The target was a DUF3630 domain-containing protein.

Target sequence: MEIQISETSDWQLFAAIAETLEHGLNGEWAVKADGLDQRYWDLLVEGQTLTLHLEHYLGISLLMPGQGESLEGLSDLGLRAYRLVVPFVR

Starting minibinder sequence: SISIYEYINQKGGKEKAMLSFKLKLYEAVDRLLAEGKSPKEILESFLQILYKNVPVSDPDFESYLNQALRLHKRVAKYVN

A model of the two together, with the target as the first chain:
Amino acid sequence: MEIQISETSDWQLFAAIAETLEHGLNGEWAVKADGLDQRYWDLLVEGQTLTLHLEHYLGISLLMPGQGESLEGLSDLGLRAYRLVVPFVR
Amino acid sequence: SISIYEYINQKGGKEKAMLSFKLKLYEAVDRLLAEGKSPKEILESFLQILYKNVPVSDPDFESYLNQALRLHKRVAKYVN
């Protein structure tokens, strides 16, 4: 599942979201991949991986592989992650 | 941190395939915008990349198409 958080590719916003997810889920960054137009940061939480994604043209999104394609199909972890990022969604 | 190429190479299966496809689209966007191509020309290039890299019979073909259309919609707004 992919949640669009912002249409802006603001690095300061990305960092704020990353910090919120890390602390709110008590997670650990397993991988940080940074490129010119993209960033993929993999947060390990309870044996699962959530990916915070920045794309220059598309903005910032949260990727939750292995989850349903709708909010109704999210696991407990998925719902907690969603609630943490919703204040950044406008 | 690691490069995007290293990140993709750490993935497998459908995830690696989708990330590789998206990377091809991003590299094309950067080139096409530098060449001053129109939004229509950019879409045509995305579709060529799609058909070259993803069989129409692929169960996930619609997912690849939707990624290309989503990126095109945003790039078209950007150049306007």

All structures, and every gain, loss or preservation of binding, were computed rather than measured.

## Trial 1: Tyr7→Leu

The starting design served as the first parent, the best design so far on which each swap was made. In its first helix, Tyr7 lay against the target's Val31, Ala33 and Tyr40 and hydrogen-bonded to Asp42. With Tyr7→Leu, predicted affinity fell sharply.

The variant could not be placed on the target with confidence, so its contacts were unknown. Leucine is hydrophobic but shorter than tyrosine and has no hydroxyl, which suggested that this strand surface needed the ring's breadth, its polar tip, or both.

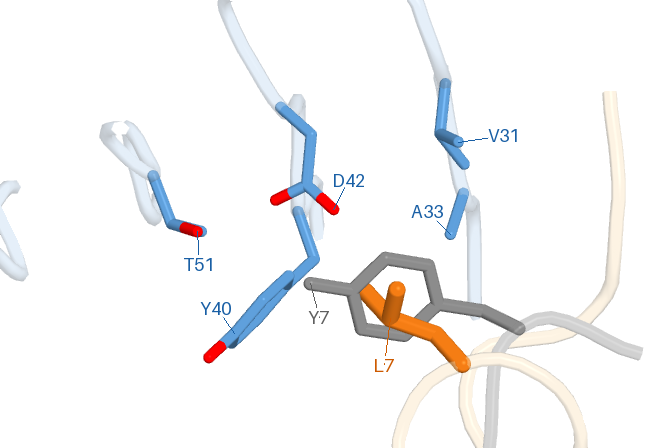
Tyr7→Leu beside target Val31, Ala33, Tyr40 and Asp42, with the old side chain gray, the new one orange and target residues blue. Only one of the repeated predictions is pictured each time, with dashes for its possible hydrogen bonds; the discussion ignores those that don't recur across predictions.

## Trial 2: Ile4→Tyr

Ile4→Tyr enlarged another side chain of the binder's first helix, one that nestled among target Ala33, Asp34, Gly35, Gln38 and Tyr40. The variant ranked worse than the parent.

Of those neighbors, the tyrosine kept only Tyr40. Binder Arg74 gained a hydrogen bond to the backbone of target Leu58, without making up the loss. The long, flat ring probably could not settle where the compact isoleucine had.

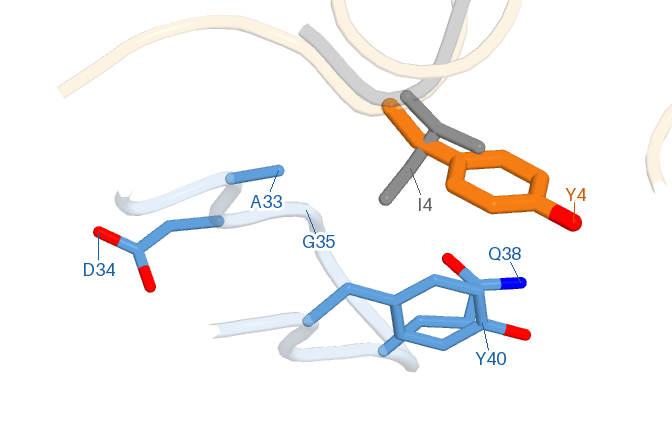
Ile4→Tyr with target Ala33, Asp34, Gly35, Gln38 and Tyr40.

## Trial 3: Leu71→Asp

In the binder's fourth helix, Leu71 rested against target Leu58. Leu71→Asp was strongly disfavored by the calculation.

No reliable arrangement of the complex emerged. A likely cause was the cost of stripping water from a carboxylate beside a hydrophobic partner, on an already acidic target. Aspartate is also a poor helix former.

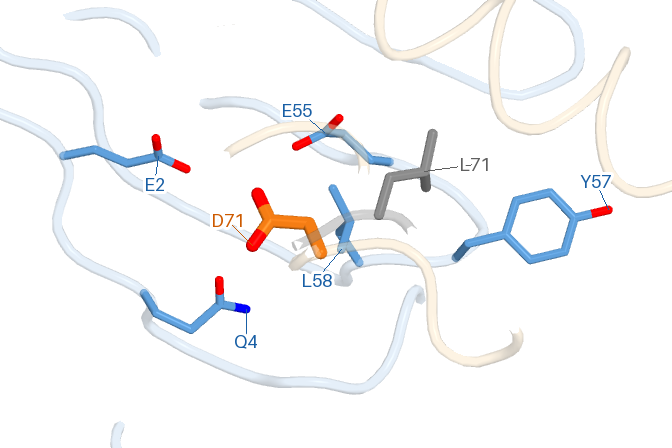
Leu71→Asp, laid onto the parent's pose, with target Glu2, Gln4, Glu55, Tyr57 and Leu58.

## Trial 4: Ile2→Asn

Ile2, in the binder's opening loop, touched target Val31 and Ala33 while its backbone hydrogen-bonded to the backbones of Lys32 and Asp34. Ile2→Asn left predicted affinity about level, and the parent was retained.

Asparagine kept only the backbone bond to target Lys32. Binder Ser1 lost its hydrogen bond to target Asp34, and binder Arg74 gained one to the target's Leu58 backbone. The hydrophobic side chain seemed dispensable, perhaps because backbone pairing does not require it.

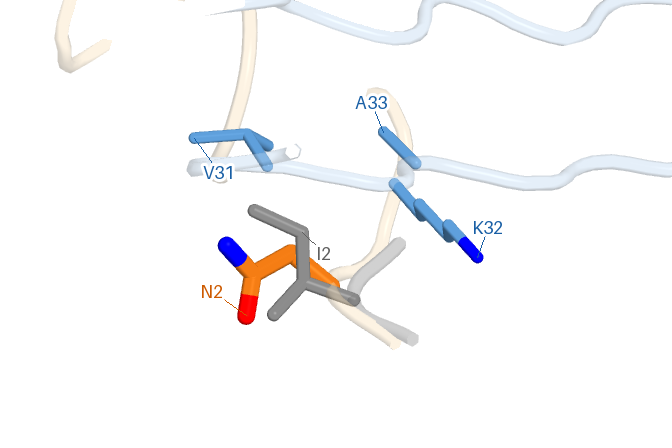
Ile2→Asn next to target Val31, Lys32 and Ala33.

## Trial 5: Leu19→Trp

Leu19→Trp put a bulky ring system on the binder's second helix, where leucine had leaned on target Tyr40. This design was predicted to bind more weakly.

Tryptophan still met Tyr40 and also reached target Leu63, so the contacts did not explain the decline. Its bulk may have been awkward to accommodate.

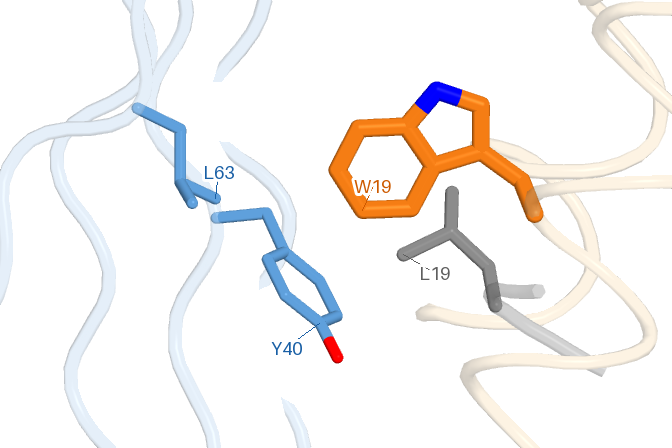
Leu19→Trp with target Tyr40 and Leu63.

## Trial 6: Leu19→Pro

The same binder leucine, with its contact to target Tyr40, was replaced in Leu19→Pro. The variant came out behind in the prediction.

Proline made no lasting contact with the target, and the binder adopted a different pose. Lacking an amide hydrogen, proline may have distorted the helix. Both swaps here were consistent with a preference for a medium-sized, helix-friendly side chain.

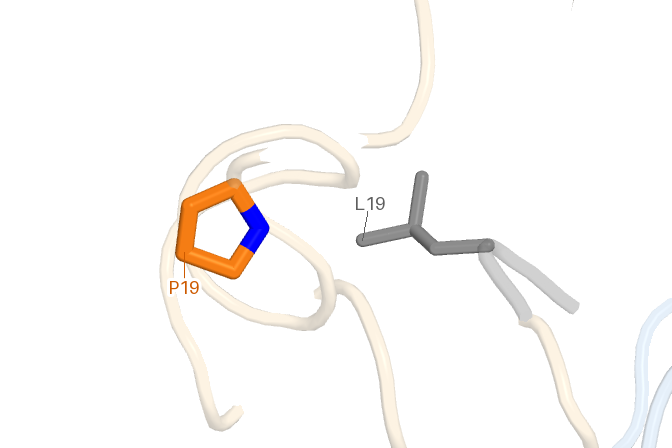
Leu19→Pro, with the parent laid onto the new pose and no target residue near enough to draw.

## Trial 7: Ile4→Phe

Ile4→Phe placed a ring without a hydroxyl where the binder's isoleucine met target Ala33, Asp34, Gly35, Gln38 and Tyr40. Predicted affinity fell.

Like tyrosine, phenylalanine touched only Tyr40. Since both rings lost the same contacts, shape was a likelier problem than tyrosine's hydroxyl. Hydrophobicity alone did not appear to suffice.

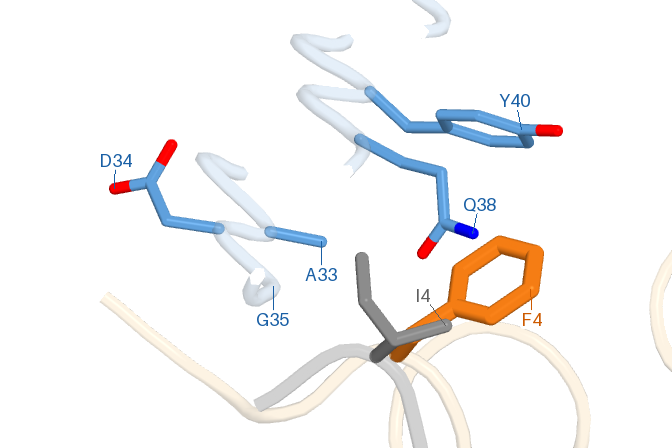
Ile4→Phe among target Ala33, Asp34, Gly35, Gln38 and Tyr40.

## Trial 8: Tyr7→Lys

Tyr7→Lys substituted a flexible, positive side chain for the binder ring that covered target Val31, Ala33 and Tyr40 and hydrogen-bonded to Asp42. It ranked worse than the parent.

Lysine preserved the packing, formed a salt bridge with Asp42 and hydrogen-bonded to the Tyr40 backbone. Binder Lys22 and Gln67 gained hydrogen bonds to target His53 and Glu2, respectively, but binder Glu15 came near the like-charged Asp42. That repulsion may have contributed, although the leucine and lysine results together pointed to the value of a rigid ring with a polar tip.

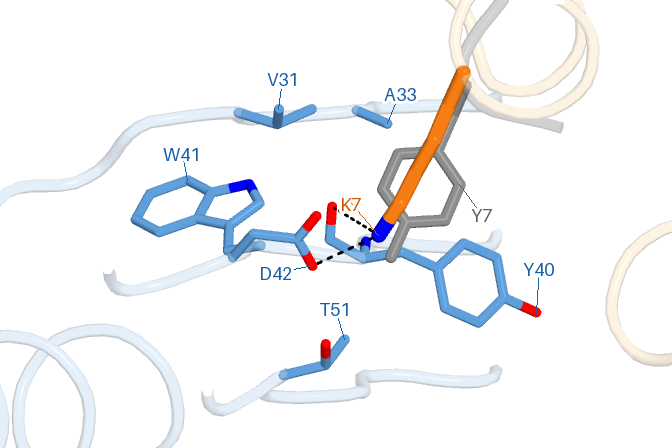
Tyr7→Lys beside target Val31, Ala33, Tyr40 and Asp42.

## Trial 9: Tyr26→Lys

On the binder's second helix, Tyr26 lay against target Gln38, Glu55 and Tyr57, with a hydrogen bond to Glu55. After Tyr26→Lys, predicted affinity rose sharply, and the variant became the parent.

Lysine kept those packing partners and formed salt bridges with target Asp37 and Glu55. Elsewhere, binder Lys22 gained a salt bridge to target Glu2, and binder Tyr78 a hydrogen bond to target His56. Lysine probably suited this acidic patch because its hydrocarbon stem could still pack while its tip supplied the opposite charge.

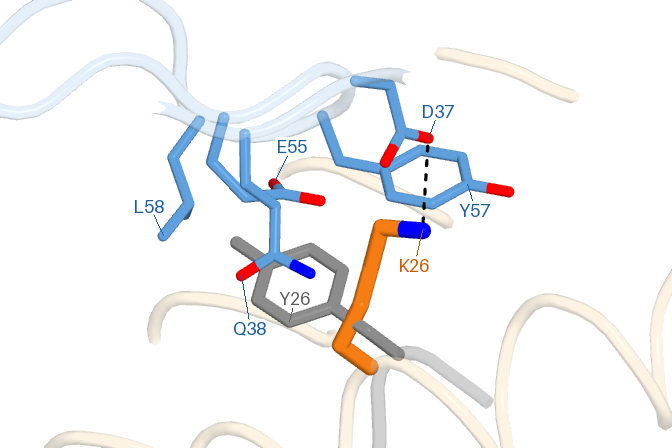
Tyr26→Lys with target Asp37, Gln38, Glu55 and Tyr57.

## Trial 10: Ile4→Asn

On the parent now carrying Lys26, Ile4→Asn made a polar residue of the isoleucine seated among target Ala33, Asp34, Gly35, Gln38 and Tyr40. The design was predicted to bind far more weakly.

The pose changed, with asparagine touching Ala33 and hydrogen-bonding to the Asp34 backbone. Asparagine is fairly close to isoleucine in size, so this result and the aromatic swaps suggested that the site needed a side chain both compact and nonpolar.

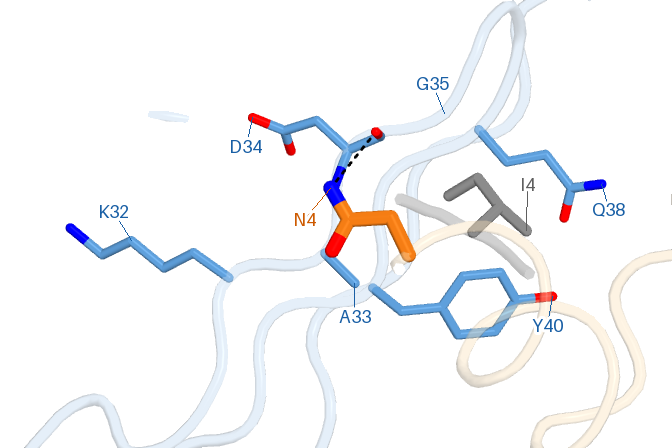
Ile4→Asn near target Ala33, Asp34, Gly35, Gln38 and Tyr40.

## Trial 11: Arg70→Tyr

Arg70, in the binder's fourth helix, formed a salt bridge with target Glu2, hydrogen-bonded to Gln4 and lay against Leu58. Arg70→Tyr ranked about even with the parent and was not kept.

Tyrosine maintained the Gln4 bond and the Leu58 contact, while target Glu2 lost its salt bridges to both this position and binder Lys22. Either those bridges added little, or the ring compensated for them.

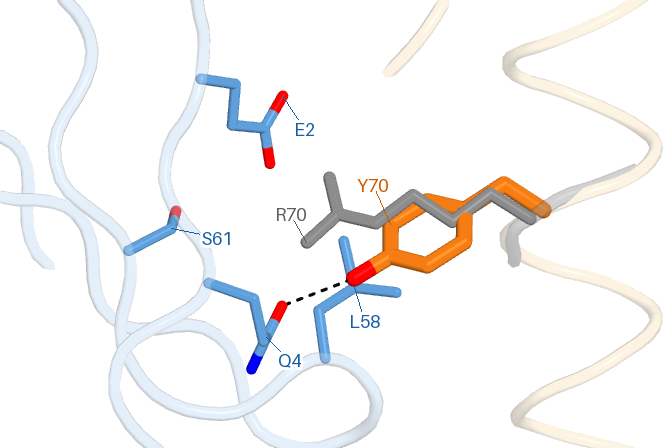
Arg70→Tyr with target Glu2, Gln4, Leu58 and Ser61.

## Trial 12: Ser3→Gln

Ser3→Gln lengthened a residue in the binder's opening loop that only grazed target Ala33 and Asp34. The calculation had no real preference, so the parent stayed.

Glutamine brushed the same residues just as lightly. Its extra reach apparently found nothing useful to engage.

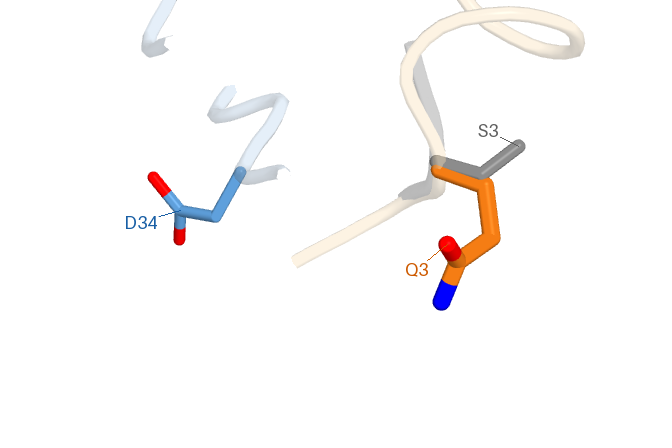
Ser3→Gln beside target Asp34.

## Trial 13: Asp30→Tyr

In the parent's second helix, Asp30 hydrogen-bonded to target Tyr57 but sat near the negative charge of target Asp37. Asp30→Tyr was disfavored by the calculation.

Tyrosine removed that repulsion, lay against Asp37 and hydrogen-bonded to it. However, the bond to Tyr57 disappeared, and binder Lys26 lost contact with that ring as binder Arg74 gained it. Disturbing the arrangement around Tyr57 may have cost more than relieving the repulsion returned.

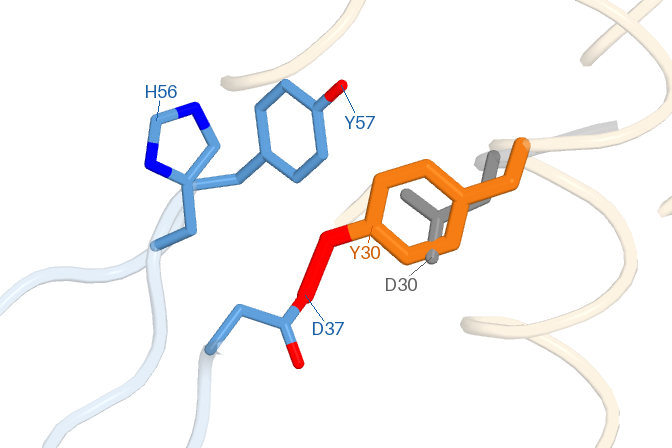
Asp30→Tyr with target Asp37, His56 and Tyr57.

## Trial 14: Val29→Ala

Val29→Ala trimmed a side chain of the binder's second helix that touched target Tyr57. The variant came out ahead in the prediction and became the parent, carrying both Lys26 and Ala29.

Alanine still touched Tyr57, and binder Asp30 and Arg74 now packed against that ring too, although binder Tyr78 lost its hydrogen bond to target His56. The smaller side chain may have let Tyr57 settle more snugly between the binder's helices. Alanine also favors helices more than valine does.

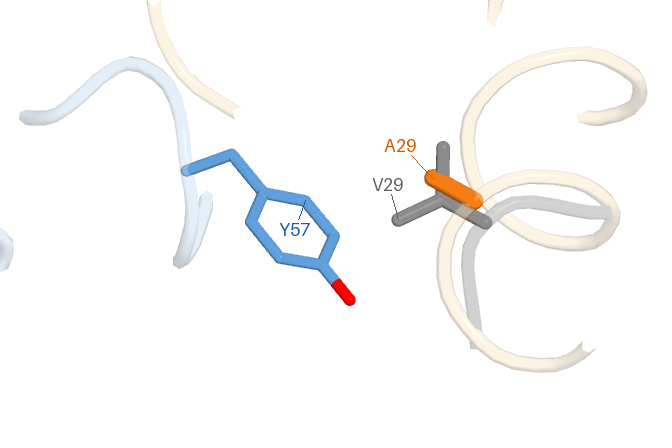
Val29→Ala next to target Tyr57.

## Trial 15: Gln48→Ser

Gln48, in the binder's third helix, had no persistent partner on the target. Predicted affinity was essentially unchanged by Gln48→Ser, which was not carried forward.

Serine likewise stayed clear of the target, consistent with a position outside the interface.

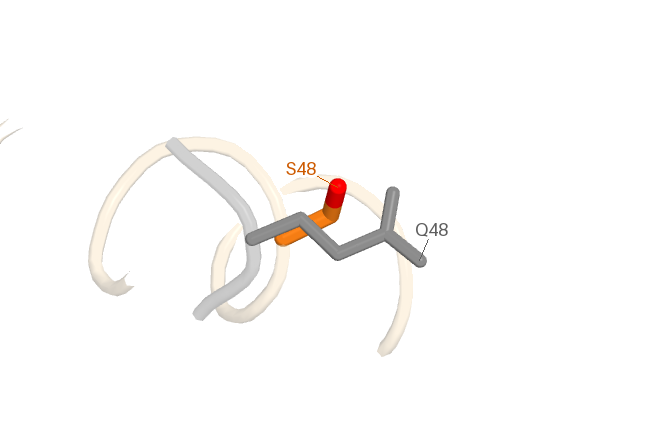
Gln48→Ser, with no target residue close enough to be shown.

## Trial 16: Gln10→Arg

Gln10→Arg added a positive charge to the binder's first helix, where glutamine had made only glancing contact with target Val31. The variant ranked about the same, leaving the parent in place.

Arginine found no stable partner, though binder Arg74 gained a hydrogen bond to the backbone of target Glu7. Simply adding positive charge did not seem to help, even against this acidic target.

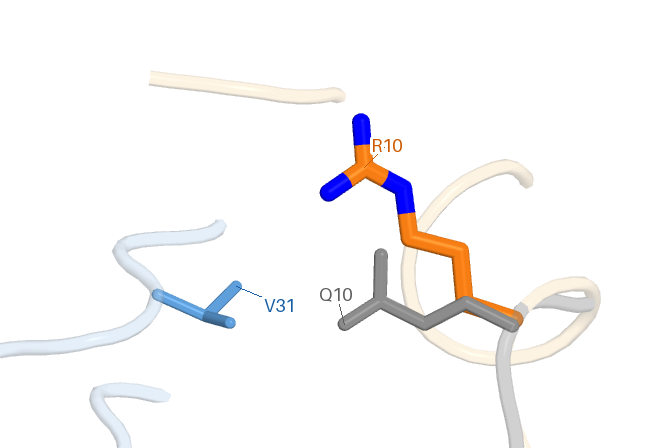
Gln10→Arg near target Val31.

## The best design and what the target favored

The best design carried Tyr26→Lys + Val29→Ala. It ranked far better than the start, and its interface was predicted with confidence.

Final sequence: SISIYEYINQKGGKEKAMLSFKLKLKEAADRLLAEGKSPKEILESFLQILYKNVPVSDPDFESYLNQALRLHKRVAKYVN

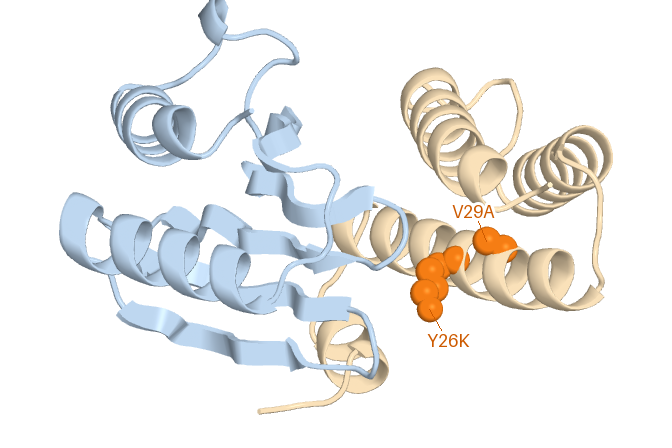
The whole final complex, with the target pale blue, the binder pale orange and the side chains from Tyr26→Lys + Val29→Ala as orange spheres.

Around target Ala33 and Tyr40, the predictions favored close shape matching: a compact, nonpolar isoleucine at binder position 4, a tyrosine at 7 that also reached target Asp42, and a medium-sized leucine at 19. Beside the target's acidic Asp37 and Glu55, they favored lysine at binder position 26, which in the final model formed a salt bridge with Asp37 and lay against Glu55.

Target Tyr57 and Leu58 formed another center of contact. There the predictions favored a small alanine at binder position 29, aspartate over tyrosine at 30 and a hydrophobic leucine at 71. Binder Leu33, Arg74, Val75 and Tyr78 also surrounded Tyr57 but were never varied. Binder positions 2, 3, 10, 48 and 70 each tolerated the one swap tried, without gain.

The binder changes to avoid, by these predictions, were aromatic rings or asparagine at 4, leucine or lysine at 7, tryptophan or proline at 19, and a negative charge at 71. New contacts did not guarantee a better rank, and the favored swaps kept their position's packing partners while apparently improving charge or fit.